A nanobody against the bacterial N-acetyltransferase YoaA

The target is the bacterial N-acetyltransferase YoaA, or possibly one domain of it, and the binder is a 126-residue nanobody.

Target sequence: MIHYGFHLPQVHRIEAFIDPDNEGSRRLLLKSGFTQEGHLRDYFYEKGQFVDAVIFAILREEYRADL

Starting nanobody: QVQLQESGGGLVQAGGSLRLSCAASGSTSSIDFMGWYRQAPGKEREFVAGIVGDRPKIYADSVKGRFTISRDNAKNTVYLQMNSLKPEDTAVYYCAVDGEDYDNLLAYLRGANAYWGQGTQVTVSS

The two are predicted to dock like this:
Amino acid sequence: MIHYGFHLPQVHRIEAFIDPDNEGSRRLLLKSGFTQEGHLRDYFYEKGQFVDAVIFAILREEYRADL
Amino acid sequence: QVQLQESGGGLVQAGGSLRLSCAASGSTSSIDFMGWYRQAPGKEREFVAGIVGDRPKIYADSVKGRFTISRDNAKNTVYLQMNSLKPEDTAVYYCAVDGEDYDNLLAYLRGANAYWGQGTQVTVSS
């Protein structure tokens, strides 16, 4: 059964990365059921400098098409 | 109306790199989500990577550490840098953009209300 045209049945784990001080994105991820898994130092190189990232993840068993 | 132009696909040897681009034109002022999906022969279309605004950047586990998404908001263009390519990455890659304001990230990733590009073929030979 497909909701909204399709669903994500083949993806076991989805990772999301935000800046440490991005509270809007943090709230969106937590509301969506993602779990914070770490703070990564100098993880990305952007605009001539290294920047930190906070990694979040959600597992397939933690989301459903109709939640 | 939004029109999408994908580019950057092609044939590459395993271990190689490609960079996909997708430029959005038309009524682009409301675009929030931009993302990449792929469909291999005989398989369902699957999520690869996405970005909402400037963050979060979101990746399916199958491409972590190999693919990087970025966007240029002045050009309304999303990029997918694909490194360490494998034959299993062979697919038609689709760009999708969405201007809806969802309160759940998974709604963005489903792509049900997105505008879709025509696709660009990526073929990775062993």

Residues are numbered sequentially along each chain, without an antibody numbering scheme. All structures and binding effects here are computed, not measured, and may be mistaken.

The starting nanobody lays CDR2 and the adjoining framework along a target strand. Its Lys57, Tyr59 and Asp61 form backbone hydrogen bonds with target Phe17, Glu15 and Arg13, respectively, while its Lys57 and Lys64 make salt bridges with target Glu46 and Glu15. CDR3 meets the target helix bearing Leu28, Lys31 and Ser32. Each candidate carries replacements in the nanobody and is compared with the running best, initially this design.

1. The candidate p.Tyr102Trp/p.Leu105Pro is predicted to bind far more weakly. In CDR3, Tyr102 only grazes target Leu28, whereas Leu105 rests against Leu28 and Ser32 and hydrogen-bonds to Ser32 through its backbone. Proline lacks an amide hydrogen and restricts the loop, which could disturb this arrangement. However, the candidate has no reliable binding mode, and neither replacement can be singled out.

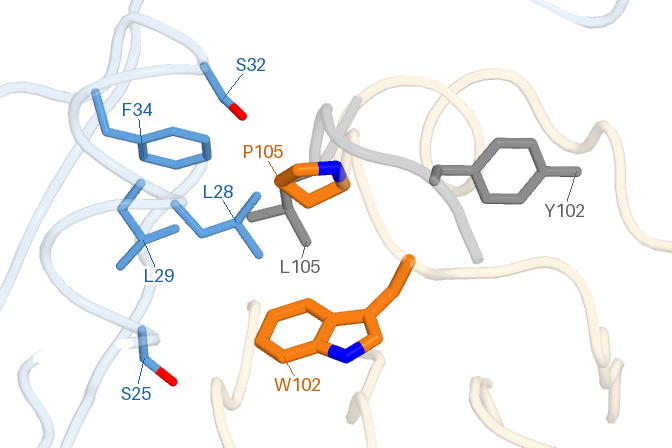
The replacements p.Tyr102Trp/p.Leu105Pro near target Leu28, Leu29 and Ser32, with old side chains gray, new ones orange and target residues blue. Here and below, any dashes link polar atoms that lie close in one sampled model; some don't hold up in repeat predictions, and the text doesn't count them.

2. With p.Pro56Asn/p.Leu106Asn, computed binding goes down sharply. Pro56 in CDR2 lies against target Leu29, and Leu106 in CDR3 against target Tyr63. The candidate cannot be placed with confidence. Putting polar amides at two hydrophobic contacts is a plausible cause, though their shares are unknown.

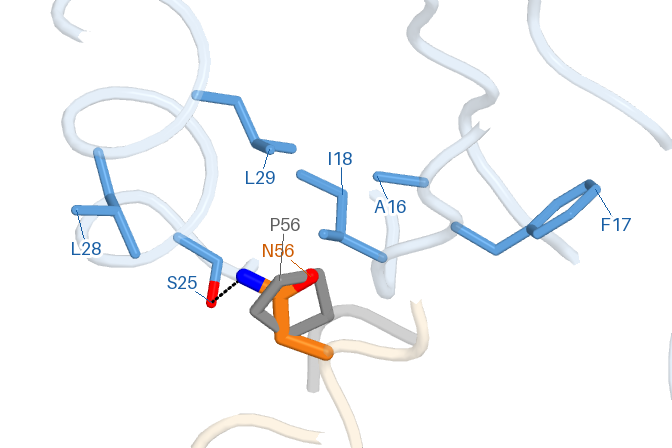
The p.Pro56Asn site with target Ile18, Ser25 and Leu29.

3. The replacement p.Arg55His is expected to leave affinity about the same. Arg55 in CDR2 forms salt bridges with target Asp19 and Glu46. Histidine gives these up, keeps a contact with target Ile18 and adds a backbone hydrogen bond to target Ser25. The salt bridges seem replaceable, but with no net gain Arg55 stays.

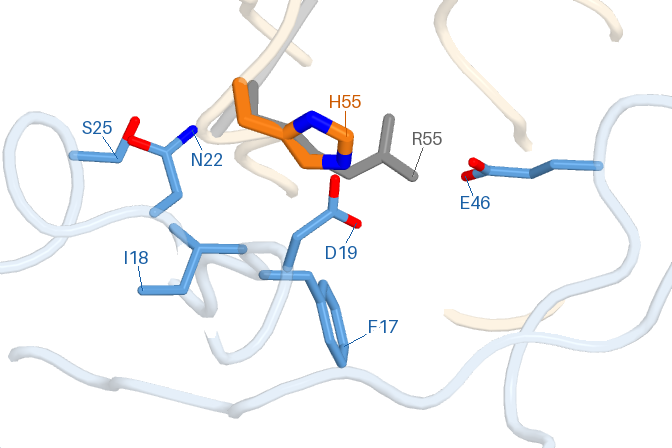
The p.Arg55His site with target Ile18, Asp19, Ser25 and Glu46.

4. The candidate p.Tyr102Trp/p.Leu109Val is expected to be a much weaker binder. Leu109 in CDR3 sits against target Ile14, which the shorter valine may fail to reach. No dependable pose emerges to check this, and the bulky Trp102, shared with candidate 1, could also be responsible.

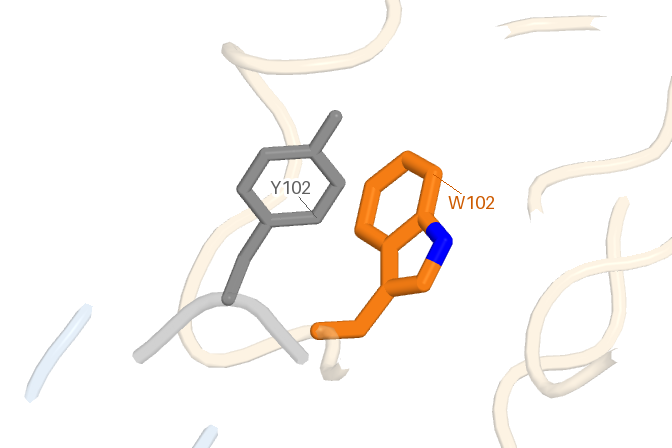
The replacement p.Tyr102Trp laid onto the earlier design's pose, with no target residue close enough to draw.

5. Computed binding holds roughly level with p.Asp103Glu/p.Arg110Asn, and the pair is not kept. Glutamate preserves the salt bridge from CDR3 position 103 to target Lys31, as befits a like-for-like charge. Arg110 has no steady partner, and asparagine merely brushes target His7. A new contact between binder Leu106 and target Phe34 brings no evident benefit.

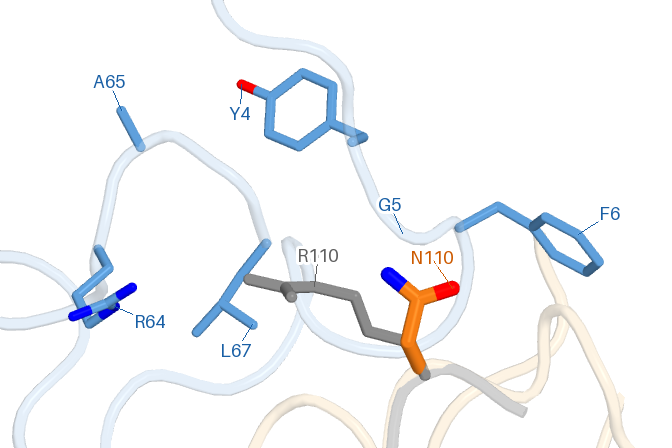
The p.Arg110Asn site with target Tyr4, Gly5 and Phe6.

6. On its own, p.Asn104Gly is expected to reduce affinity greatly. Asn104 in CDR3 nestles against target Ser32. Glycine removes that side chain and adds backbone freedom, so the loop may lose both contact and shape. The resulting binding mode is uncertain.

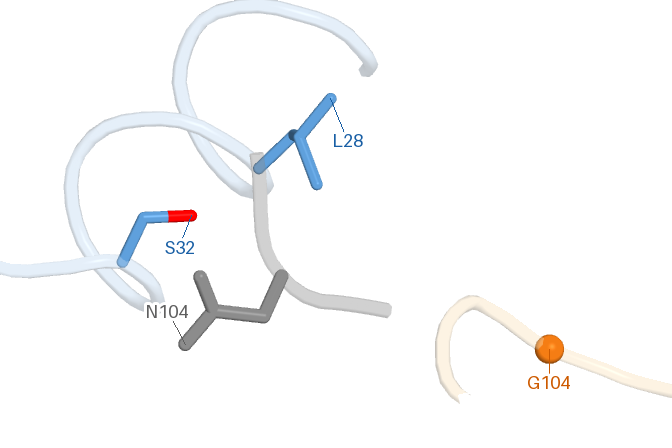
The replacement p.Asn104Gly laid onto the earlier design's pose, near target Leu28 and Ser32.

7. The candidate p.Tyr59Val is predicted to bind much more weakly. Tyr59 in CDR2 pairs its backbone with target Glu15 and leans its ring on target Phe17. With valine, no convincing complex is found. Valine generally suits strands, so the missing aromatic surface is the likelier explanation.

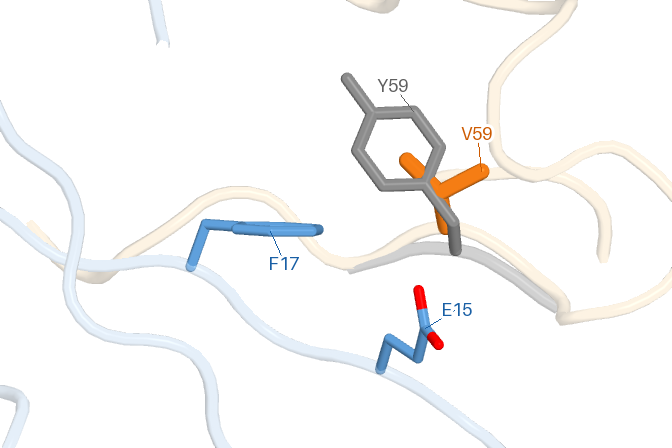
The replacement p.Tyr59Val laid onto the earlier design's pose, near target Glu15 and Phe17.

8. Computed binding falls steeply with p.Leu105Tyr. Leucine fits against target Leu28 and Ser32, whereas the tyrosine candidate finds no settled position. This single change shows that position 105 is sensitive, perhaps because a long, rigid ring cannot follow the helix surface as leucine does.

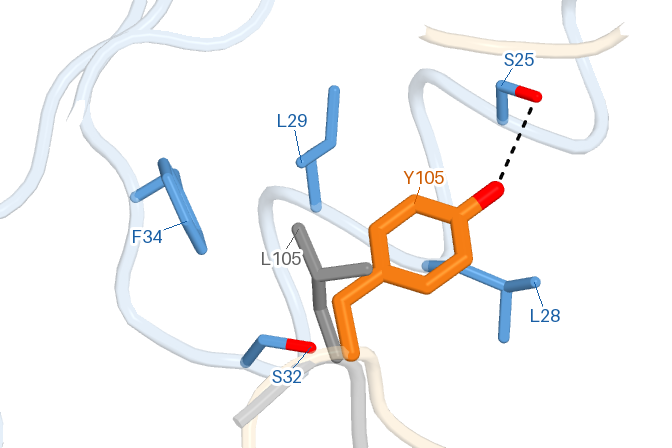
The p.Leu105Tyr site with target Leu28, Ser32 and Phe34.

9. Together, p.Pro56Gln/p.Arg110Tyr are expected to make a far weaker binder, whose placement is unreliable. As in candidate 2, an amide replaces the proline beside target Leu29. That is consistent with a preference for nonpolar groups there, but the new ring at position 110, previously without a steady contact, may contribute.

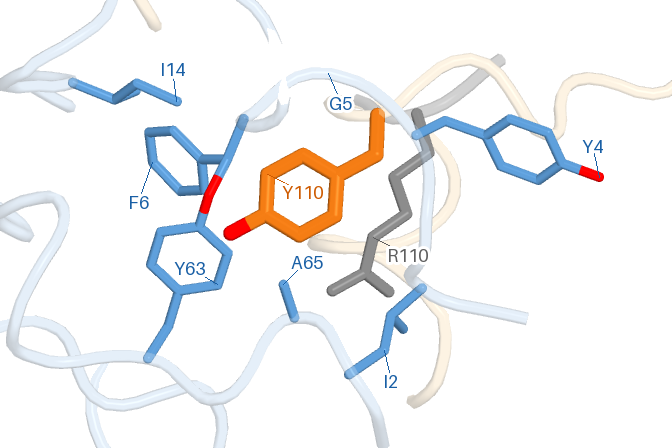
The p.Arg110Tyr site with target Tyr4, Gly5, Phe6 and Tyr63.

10. The replacement p.Asn104Gln is predicted to reduce affinity severely. Glutamine keeps the amide and adds just one methylene, yet the fit against target Ser32 gives way to an undetermined pose. Taken with the glycine result, this suggests that position 104 depends on asparagine's particular length or backbone preferences.

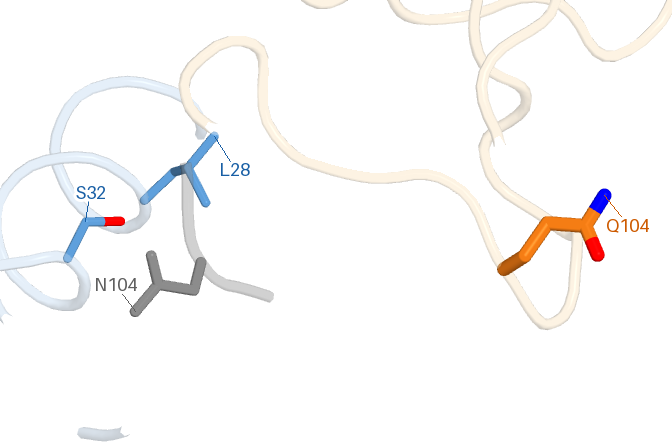
The replacement p.Asn104Gln laid onto the earlier design's pose, near target Leu28 and Ser32.

11. The candidate p.Pro56Leu is predicted to bind more tightly and becomes the running best. Proline reaches only target Leu29, while leucine also meets Ile18 and Ser25, spanning the gap between strand and helix. Fuller burial of this largely hydrophobic patch probably explains the gain, which comes even though binder Arg55 loses its contact with target Ile18 and its salt bridge to Glu46.

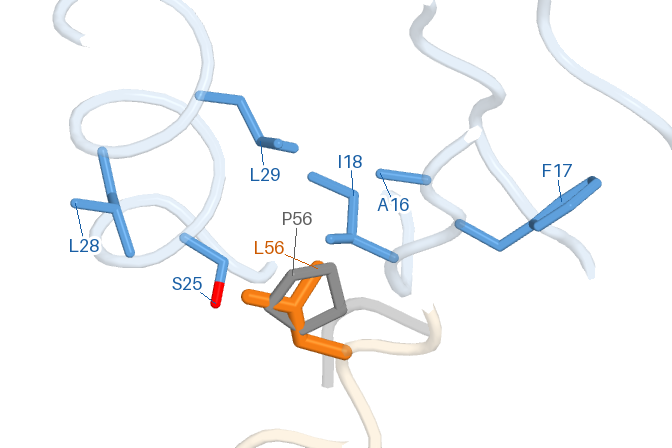
The p.Pro56Leu site with target Ile18, Ser25 and Leu29.

12. Adding p.Arg55Asn/p.Arg110Ser is expected to enhance affinity, and both replacements join Leu56 in the running best. Asn55 exchanges the remaining salt bridge with target Asp19 for hydrogen bonds to Asp19 and Asn22. Arg110 by now skims target Gly5, whereas Ser110 makes a backbone hydrogen bond to target His7. Short polar residues may suit these loops better than long, flexible arginines, although the credit cannot be divided.

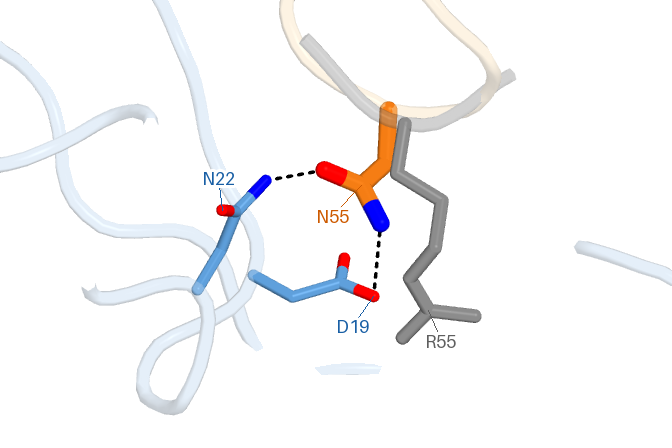
The p.Arg55Asn site with target Asp19 and Asn22.

13. For p.Val52Leu/p.Ile58Val, computed binding is essentially unchanged, and the running best stands. In CDR2, Val52 has no steady partner and leucine just reaches target Leu28. Both residues at position 58 only skim target Ile14, Glu15 and Ala16. Binder Asp61 is no longer close to the like-charged target Glu15, without apparent advantage.

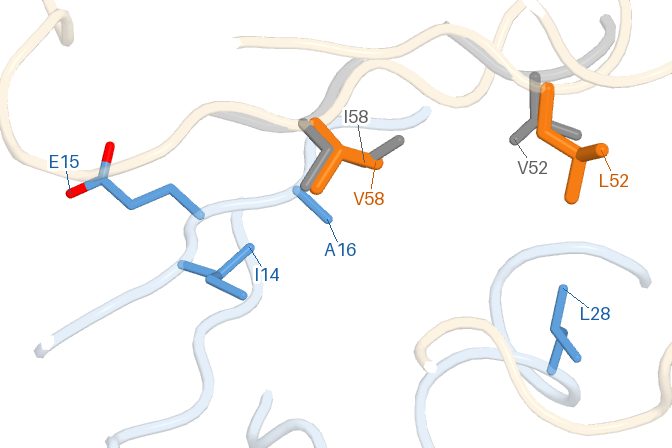
The replacements p.Val52Leu/p.Ile58Val with target Ile14, Glu15, Ala16 and Leu28.

14. The candidate p.Asp103Tyr/p.Leu105Tyr is expected to be a far weaker binder and yields no trustworthy pose. It removes the acid that pairs with target Lys31, along with the leucine that now lies against target Leu28 and Phe34. Tyr105 alone is damaging in candidate 8, so this result says little about Asp103.

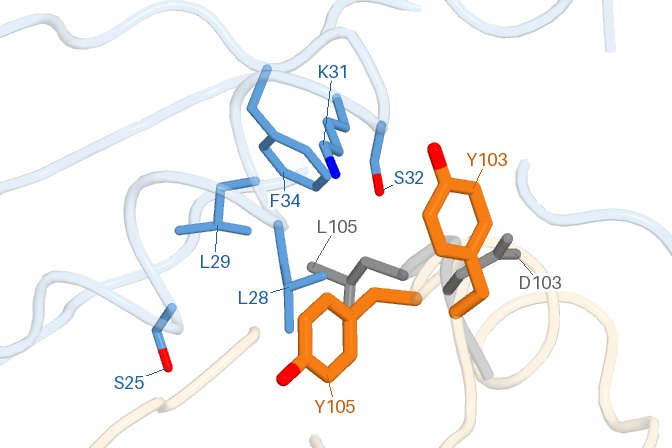
The replacements p.Asp103Tyr/p.Leu105Tyr with target Leu28, Lys31, Ser32 and Phe34.

15. Alone, p.Ile58Val is predicted to bind about as tightly as the running best and is not adopted. The light contacts with target Ile14, Glu15 and Ala16 persist, and binder Asp61 again parts from target Glu15. Isoleucine's extra carbon appears to contribute little.

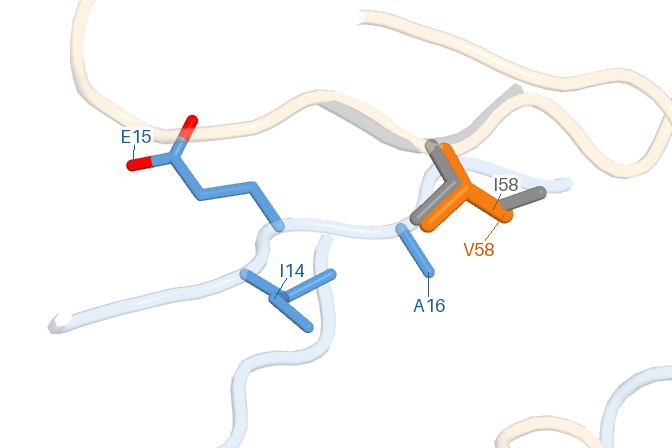
The p.Ile58Val site with target Ile14, Glu15 and Ala16.

16. No appreciable change in affinity is expected from p.Asp32Lys/p.Ile58Val, so neither is retained. Position 32 in CDR1 has no steady target contact with either charge, and Val58 behaves as before. Elsewhere, binder Arg45 gains a contact with target Phe6, while binder Leu105 loses one with target Leu28.

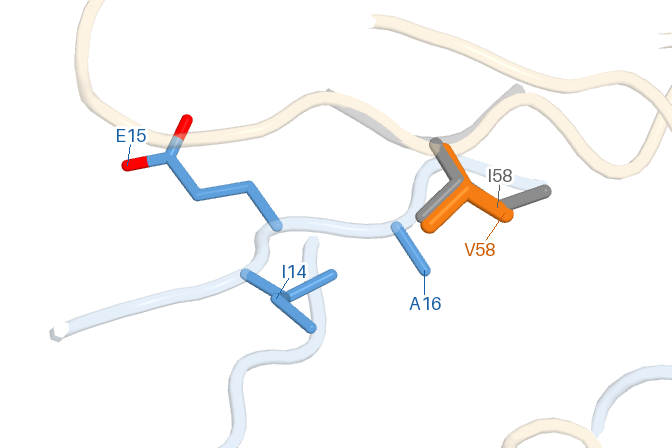
The p.Ile58Val site in this candidate, beside target Ile14, Glu15 and Ala16.

17. With p.Ile58Leu/p.Gly111Asp, computed binding stays about the same, and the running best is unchanged. Leu58 settles more fully against target Ile14, Ala16 and Phe34. In CDR3, Asp111 hydrogen-bonds with target His7, which glycine only approaches. Binder Phe47, Leu105 and Leu109 also gain contacts, with target Ile14, Leu29 and Pro9 respectively. The contacts do not explain why this richer interface brings no benefit.

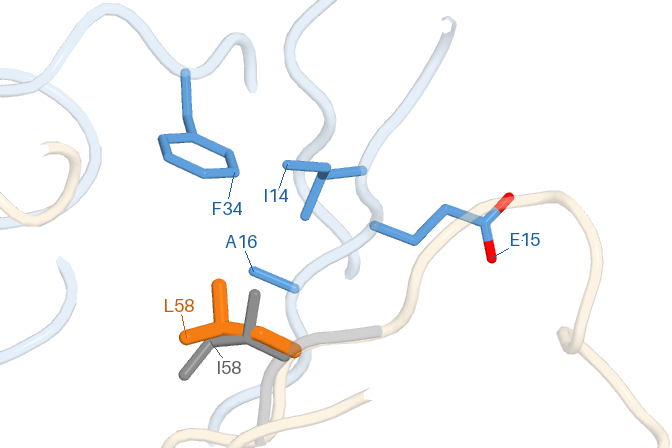
The p.Ile58Leu site with target Ile14, Ala16 and Phe34.

18. The replacement p.Tyr59Asp is predicted to reduce affinity and is set aside. The backbone bond with target Glu15 survives, and binder Asp61 gains a hydrogen bond to the target Arg13 backbone, but the contact with target Phe17 disappears. As with valine, the lost ring is the probable cause. Why aspartate costs less than valine does in the earlier design is unclear.

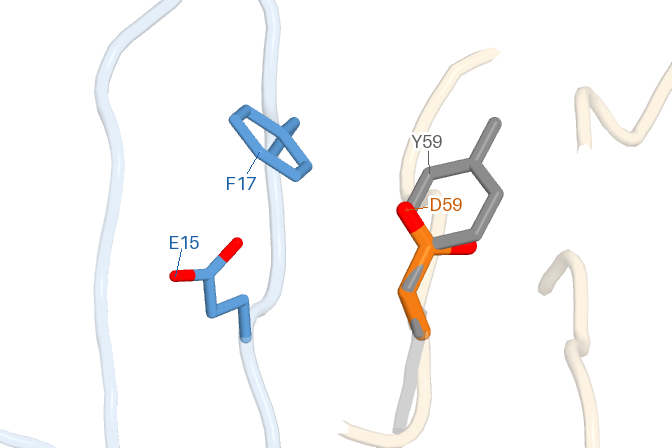
The p.Tyr59Asp site with target Glu15 and Phe17.

19. The candidate p.Gly99Gln is expected to be neither a stronger nor a weaker binder, and Gly99 remains. Neither residue at this CDR3 position makes steady contact with the target, which is consistent with the lack of effect.

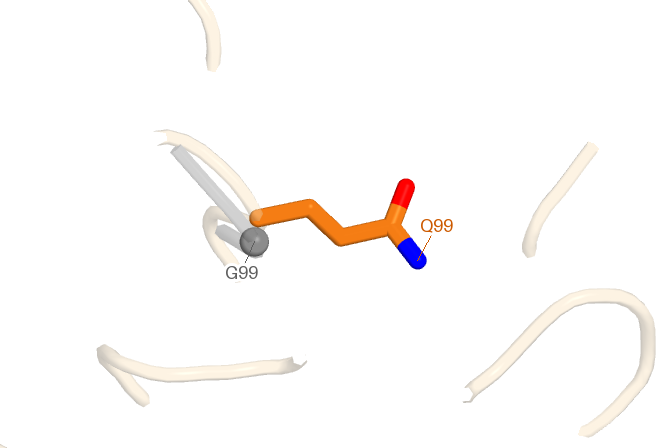
The p.Gly99Gln site, with no target residue close enough to draw.

The best design overall is candidate 12, carrying p.Arg55Asn/p.Pro56Leu/p.Arg110Ser. It is predicted to bind far more tightly than the starting nanobody, with moderate confidence in the modelled interface.

Final nanobody: QVQLQESGGGLVQAGGSLRLSCAASGSTSSIDFMGWYRQAPGKEREFVAGIVGDNLKIYADSVKGRFTISRDNAKNTVYLQMNSLKPEDTAVYYCAVDGEDYDNLLAYLSGANAYWGQGTQVTVSS

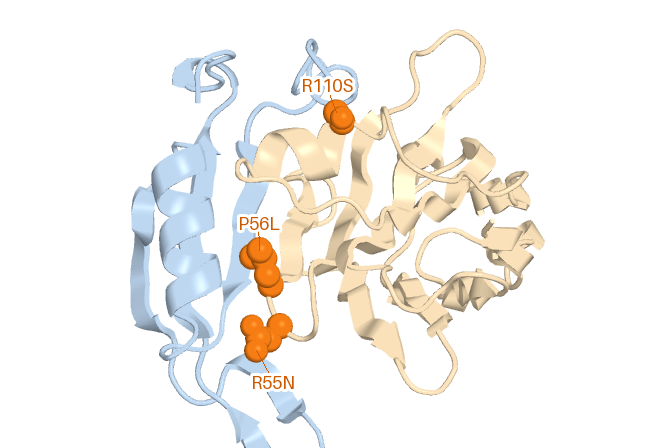
The whole final complex, with the target pale blue, the binder pale orange and the side chains that differ from the start as orange spheres.

For this target, the predictions favor a binder that pairs its backbone with the Arg13 to Phe17 strand and covers the neighboring helix with well-fitted side chains. They favor leucine at binder position 56, against target Ile18, Ser25 and Leu29, and the tyrosine ring at 59, against target Phe17. In CDR3 they favor asparagine at 104 and leucine at 105, facing target Leu28, Ser32 and Phe34. Short polar residues, Asn55 near target Asp19 and Asn22 and Ser110 near target His7, are favored as a pair.

The best design also keeps binder Lys57, Lys64 and Asp103 opposite target Glu46, Glu15 and Lys31, and binder Leu106 and Leu109 on target Tyr63 and Ile14, though none of these is tested alone. Binder positions 32, 52, 58 and 99 appear tolerant but offer no gain.

The predictions argue against removing the ring at binder position 59, shortening or lengthening Asn104, and putting tyrosine at 105. Amides at 56, tryptophan at 102 and proline at 105 are also suspect, although each appears only alongside another replacement.